# Reshaping a nanobody's interface with a corrinoid adenosyltransferase

The starting design was a 126-residue nanobody (VHH) facing a corrinoid adenosyltransferase from Bacteroidota, possibly just one domain of it. Every structure and verdict here came from computation, and no affinity was measured.

Target: MKVYTKTGDDGTTSLIGGKRVKKNNPRLETYGTIDELNSYLGLIASYHISTAIDEFILDIQKKLMLVSSHIANEDKKIVLPDIEINDITIIENKIDELSESLPTLNSFVIPGGSQTAAFCNITRTVCRRAERNLISLNEIANVSALHIQYFNRLSDFLFVLGRYSFVSSNLKEIYWNGK

Starting nanobody: QVQLQESGGGLVQAGGSLRLSCAASGGTFSNRDLAWFRQAPGKAREFAAGIAAIDGATDYEDSVKGRFTISRDNAKNTMYLQMNSLKPEDTAVYYCAAGYFNSGGDLPSPSRYYYWGKGTQVTVSS

Co-folded model of the target and the binder:
């Protein structure tokens, strides 16, 4: 879905509903960050951690498309499919499932060590930026509390997924103890 | 899905002590930030105490500092709240809460926590 028209070269664009806005508009910042996040999820999926995880990531990508549609729907007159509370529960359950196979953390994990783990951590930071964008947007527009909660859980999932991909490949995590 | 069960609530005289317990089933407390929230009659649910997953750092609401102590026993999948020098103002339903570790951690924030117990009543009589 396009957020803007091809006339965006003059520093303006349009949203769903036809209103022209500046490219640095908070709604467009949020939409762009979610698009970036979704692209990084696609990158993670290209490493094929497992068929089950690939399918789970695709489901997340579809849910992000729903959120993006709502973010672009400025006037709220268009009825759109949306995230439901069960979508939050599904991510929470996946976090718990993956975490059960991981060592208990006694120290902070140093990011990286493999391409898959590194991109999971990069994607997590983009997800946290998207969450901050949603919170900021909510100060001037009504943003669904479920959207903000979904991104909060998604950042936790990406942390756990990075650890899972690293540990499941028999690689040793590197920890930082403040020194 | 993780389920949380509080115990140890009850009626106690002012100045007395109680120890609340929170047991988890269907999952583990490992890698989770844990907290106690409370809701007094006619008031919003508020943070009382929290304990971080990684470094065990604790945070307390100002009115309970020095009187309440949060602790965890991951091997027993249990969290505790030791409440000493209880006051009538501590009368509330106490909820245990658990979420996943989040490095941006704000223990008092309710949005951090995925799972909540049904609560246990604490009543402090004067």
């Amino acid at each position: 879905m396009k957020v803007y028209t091809k006339t965006g070269d003059d520093g303006t664009t349009s949203l769903i509903g036809g209103k022209r806005v500046k490219k640095n508009n908070p709604r467009l910042e949020t939409y762009g960050t979610i698009d970036e996040l979704n692209s990084y999820l696609g990158l993670i999926a290209s490493y094929h951690i497992s068929t089950a995880i690939d399918e789970f990531i695709l489901d997340i990508q579809k849910k992000l498309m729903l959120v993006s549609s709502h973010i672009a729907n400025e006037d709220k007159k268009i009825v759109l499919p949306d995230i439901e509370i069960n979508d939050i529960t599904i991510i929470e359950n996946k976090i718990d499932e993956l975490s059960e196979s991981l060592p208990t953390l006694n120290s902070f994990v140093i990011p990286g060590g493999s391409q898959t783990a590194a991109f999971c951590n990069i994607t997590r930071t983009v997800c946290r930026r998207a969450e901050r964008n949603l919170i900021s947007l909510n100060e001037i527009a009504n943003v669904s509390a479920l959207h903000i909660q979904y991104f909060n859980r998604l950042s936790d999932f990406l942390f756990v997924l990075g650890r899972y991909s690293f540990v499941s490949s028999n690689l040793k995590e590197i920890y930082w103890n403040g020194k | 899905q993780v389920q949380l069960q509080e115990s140890g609530g009850g009626l106690v005289q002012a100045g007395g002590s109680l120890r609340l317990s929170c047991a988890a089933s269907g999952g583990t407390f490992s890698n989770r930030d844990l907290a106690w929230f409370r809701q007094a009659p006619g008031k919003a649910r508020e943070f009382a105490a929290g304990i971080a997953a990684i470094d065990g750092a604790t945070d307390y609401e100002d009115s309970v500092k020095g009187r309440f102590t949060i602790s965890r026993d991951n091997a027993k999948n249990t969290m505790y709240l030791q409440m000493n020098s209880l006051k009538p103002e501590d009368t509330a339903v106490y909820y245990c809460a658990a979420g996943y570790f989040n490095s941006g951690g704000d223990l008092p924030s309710p949005s951090r926590y995925y799972y909540w117990g049904k609560g246990t009543q604490v009543t402090v009589s004067s």

Residues are numbered sequentially along each chain, without an antibody numbering scheme. CDR3 made most of the contacts, with Y100, F101, N102, S103, S111, Y114 and Y115 lying mainly against target helices. N31 in CDR1 and I54 in CDR2 met the target loop spanning T104 to F108, while CDR1's R32 formed a salt bridge with target D96. Each variant was built on the incumbent, the best design so far, and compared with it.

## CDR3 against the target helices

Y114F removed the hydroxyl from a CDR3 tyrosine that packed against target E92, I95 and R153 and hydrogen-bonded to D156. The predicted grip loosened sharply, and the variant could not be placed reliably. Phenylalanine keeps the ring, so the missing bond to the carboxylate was the likely cause.

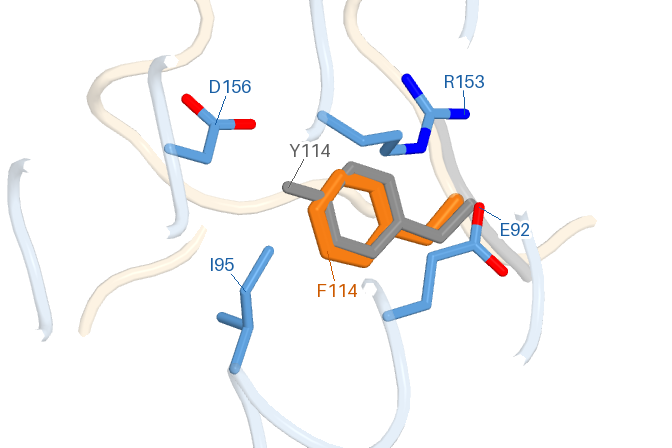
Y114F near target E92, I95, R153 and D156, with the old side chain gray, the new one orange and target residues blue. Each close-up shows one of several predicted models, with close polar atoms joined by dashes; the text follows the consensus of the predictions, so the two can differ.

S111L changed a CDR3 serine whose backbone bonded to target R153. The swap was computed to be favorable and was carried forward. Leucine kept that bond and added packing against target Q149 and N152, probably covering helix surface that serine was too short to reach.

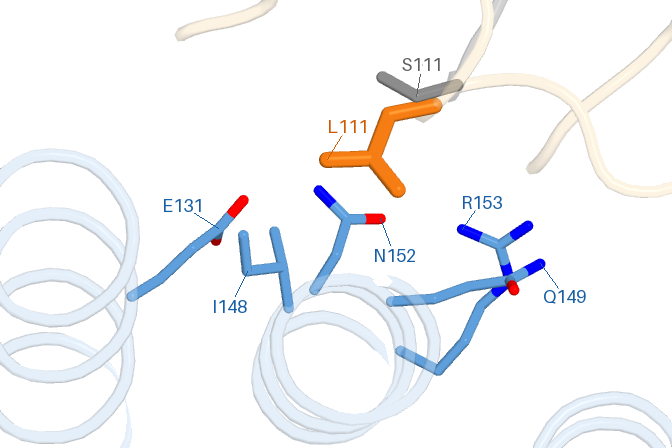
S111L beside target Q149, N152 and R153.

Y100N/L111Y/Y113Q altered three CDR3 residues. Y100 packed against target I95, D156, F159 and V160, L111 lay on Q149 and N152, and the backbones of L111 and Y113 bonded to R153. In the model, the trio appeared to impair binding severely. No dependable pose emerged, and the blame could not be divided among the swaps.

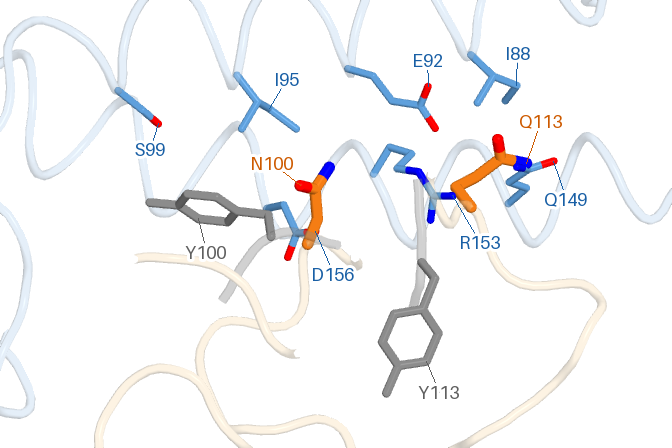
Y100N and Y113Q, laid onto the earlier design's pose, near target I95, R153 and D156.

G105R put a long, charged side chain at a CDR3 position with no consistent target contact. Predicted binding was essentially unchanged, and the incumbent stayed. Binder I54 picked up target N106, but the arginine found no steady partner, which may explain the tie.

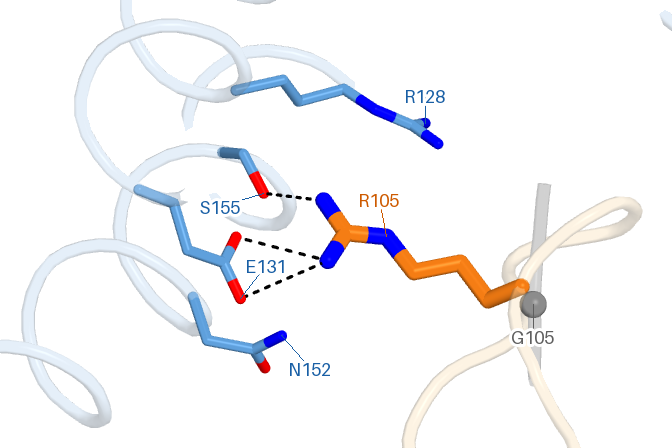
G105R with target R128, E131, N152 and S155.

N102S/S103I/Y114L replaced an asparagine bonded to target R128, a serine now resting on target F108, and the tyrosine bonded to D156. Against the incumbent, the variant was predicted to be far weaker. Its placement was uncertain. Losing the Y114 hydroxyl again might have sufficed, though the other swaps could have contributed.

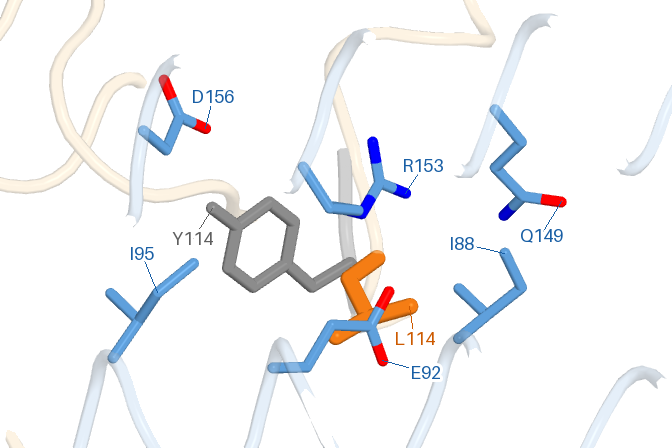
Y114L, laid onto the earlier design's pose, near target E92, I95, R153 and D156.

S103P changed only the serine on target F108. With this swap the incumbent was expected to be outperformed, so the variant took its place. Proline packed against target R124 and F159, and its backbone bonded to R124. Elsewhere in the binder, Y100 traded target D156 and F159 for packing and a hydrogen bond with S99, N102 lost R128, and N31 gained packing on target L105. Proline restricts the backbone and may have settled CDR3 into a better-fitting shape.

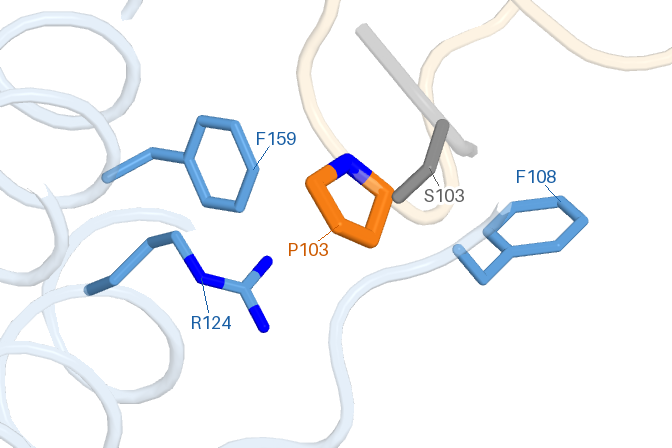
S103P among target F108, R124 and F159.

## The aromatic contacts

Y115F took the hydroxyl from the CDR3 tyrosine bonded to target D96. The modelled grip slackened greatly. Phenylalanine only grazed target E92, suggesting that a ring without a hydrogen-bond donor had little to offer this acidic patch.

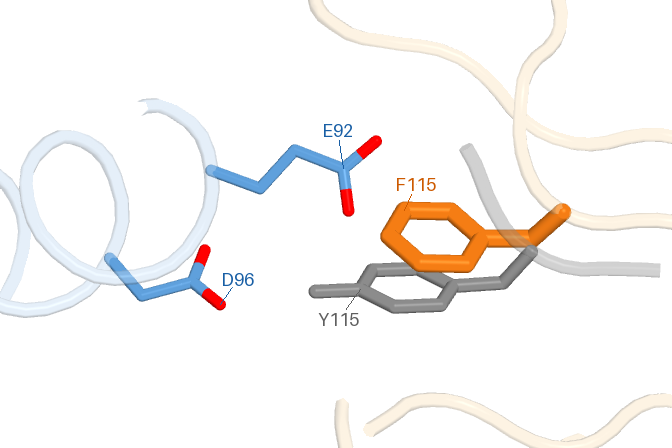
Y115F near target E92 and D96.

N31I/Y100L/F101V introduced three aliphatic side chains. N31 had packed on target T104 and L105 and bonded to the L105 backbone. Y100 had touched target I95 and V160 and bonded to S99, while F101 lay against L105, F108 and F159. The combination was computed to be highly unfavorable, and no trustworthy pose was found. Two hydrogen-bonding side chains and two rings had gone at once, so no single loss could be blamed.

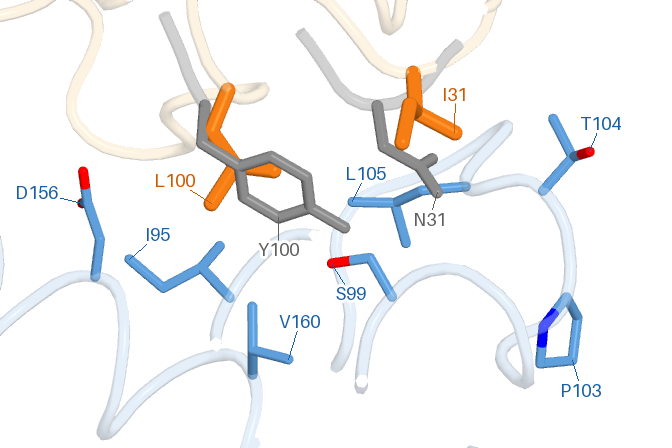
Y100L and N31I with target I95, S99, T104, L105 and V160.

Y100H put a smaller ring in place of the tyrosine touching target I95, S99 and V160. The swap appeared to improve predicted binding and joined the incumbent. Histidine kept the S99 hydrogen bond and the packing on I95 and V160, and added F159. A compact polar ring plausibly fitted better between the hydroxyl and its hydrophobic neighbors.

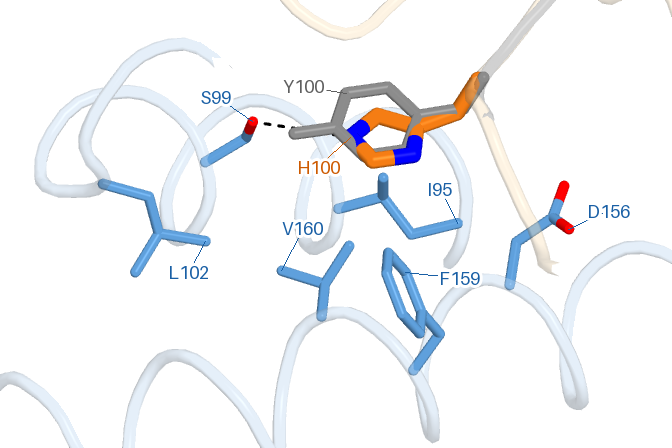
Y100H among target I95, S99, F159 and V160.

Y114G removed the whole side chain that lay on target E92, I95 and R153 and bonded to D156. Binding was computed to be impaired. Glycine merely brushed E92 and R153, and binder Y113 lost its backbone bond to R153, although L111 gained target I148. This again pointed to a need for tyrosine, but the contacts did not explain why glycine cost less than phenylalanine had in the starting design.

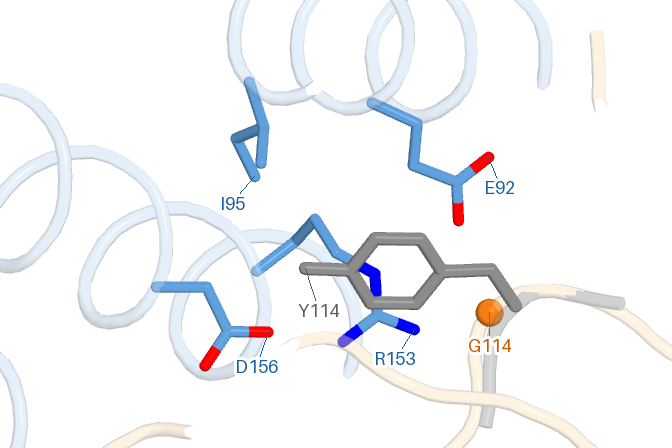
Y114G near target E92, I95, R153 and D156.

## Around target D156 and the F108 loop

N102S/G105Q/Y115Q changed three CDR3 positions. By now N102 bonded to target R124, S155 and D156, G105 only skimmed R128, and Y115 still bonded to D96. The variant was predicted to be weaker than the incumbent. Q105 gained bonds to target N152 and D156, and binder Q1 gained one to E92. However, S102 kept only D156, Q115 hardly reached D96, and N31 lost its packing on target L105. Together the losses probably outweighed the gains.

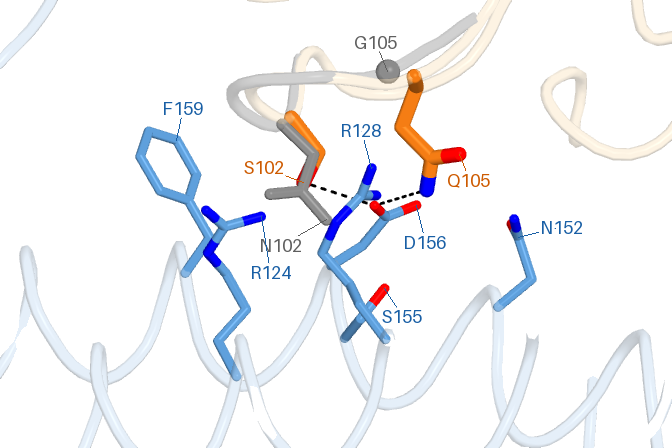
N102S and G105Q near target R124, N152, S155 and D156.

R112N replaced a CDR3 arginine that bonded to target N152 and formed a salt bridge with D156. The variant was expected merely to match the incumbent and was not kept. Asparagine retained the N152 bond, while the salt bridge disappeared, as did a bond from binder Q1 to target N93. Those two contacts apparently added little.

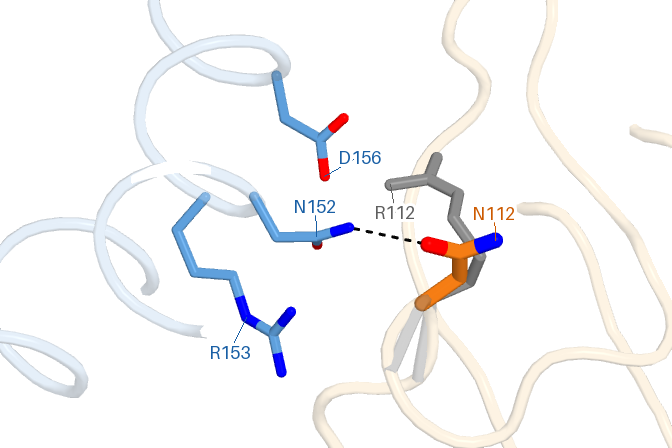
R112N beside target N152, R153 and D156.

I54P/G105R/R112N combined a CDR2 swap with two in CDR3. I54 had packed along target L105 to F108, G105 had skimmed R128, and R112 had engaged N152 and D156. The predicted grip tightened, and all three swaps were carried forward. P54 packed on target S107 and F108 and made a backbone-to-backbone bond with S107. Binder D55 gained F108, binder P103 gained a backbone bond to R128, and N112 held N152.

This time R105 formed salt bridges with target E131 and D156 and bonded to S155 and the N152 backbone. It also packed on N152 and R128, despite R128's positive charge. Removing R112 may have freed D156 for it. Still, both CDR3 swaps had been neutral alone and I54P was never tried separately, so the credit belonged to the set.

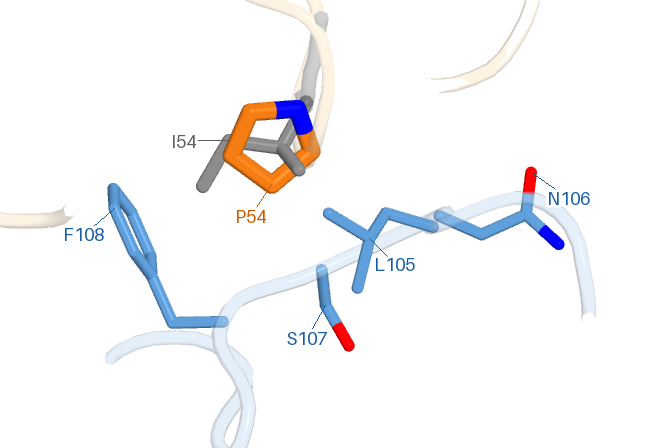
I54P against target L105, N106, S107 and F108.

R105W replaced that arginine, with its bridges to target E131 and D156, by a bulky neutral ring. The swap was computed to be unfavorable. Tryptophan still packed on R128 and N152 and bonded to D156, but formed no salt bridges. In this setting, charge seemed to matter more than bulk.

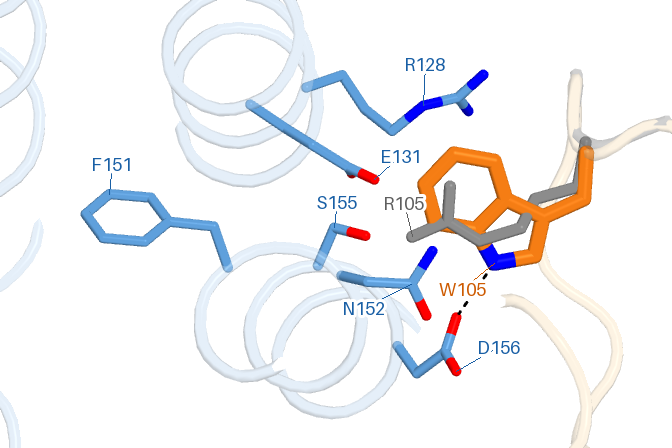
R105W among target R128, E131, N152 and D156.

N112P/Y113F/Y114F changed consecutive CDR3 residues that bonded to target N152, R153 (through the binder backbone) and D156, respectively. In the prediction, the set appeared to impair binding drastically. No convincing pose remained. Y114F had done similar damage alone, so little could be learned about its companions.

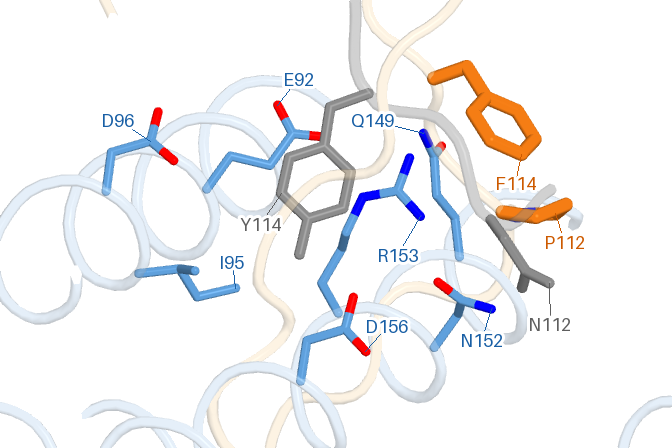
Y114F and N112P, laid onto the earlier design's pose, near target E92, N152, R153 and D156.

N102T shortened the asparagine bonded to target R124, S155 and D156. Modelled binding was impaired, and the incumbent stayed. Threonine packed on D156 and F159 but bonded only to D156, and binder P103 lost its backbone bond to R128. Like serine earlier, it probably lacked the reach and the paired donor and acceptor of an amide.

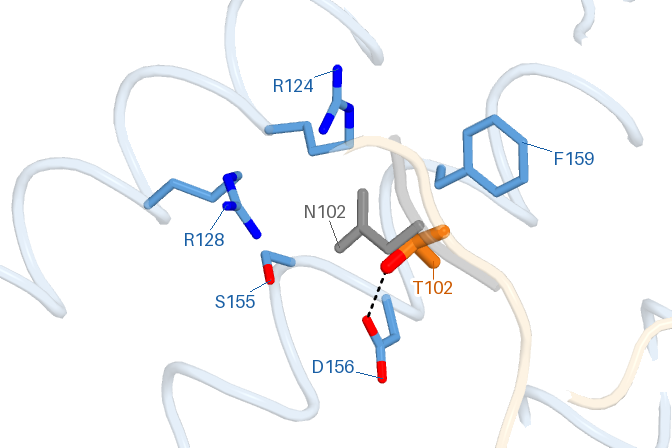
N102T near target R124, R128, S155, D156 and F159.

## What the target wants

The best design carried I54P/Y100H/S103P/G105R/S111L/R112N. It had a confidently modelled interface and was predicted to bind far better than the start.

Final nanobody: QVQLQESGGGLVQAGGSLRLSCAASGGTFSNRDLAWFRQAPGKAREFAAGIAAPDGATDYEDSVKGRFTISRDNAKNTMYLQMNSLKPEDTAVYYCAAGHFNPGRDLPSPLNYYYWGKGTQVTVSS

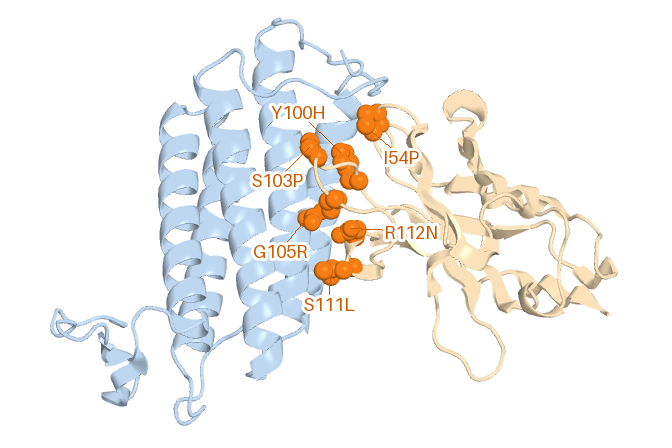
The final complex, with the target pale blue, the binder pale orange and side chains that differ from the start as orange spheres.

The predictions favored a CDR3 that supplies polar partners to the target's acidic residues: tyrosine at 114 for D156, tyrosine at 115 for D96, and asparagine at 102 to link R124, S155 and D156. Arginine at 105 suited E131 and D156 when accompanied by P54 and N112.

For shape, they favored histidine at binder position 100 between target S99 and the I95, F159 and V160 patch, proline at 103 against R124 and F159, and leucine at 111 over Q149 and N152. Binder N31, P54 and F101 met the target's T104 to F108 loop, though none was tested alone.

The predictions argued against removing either tyrosine hydroxyl at 114 or 115, shortening N102, or trading an engaged R105 for neutral bulk.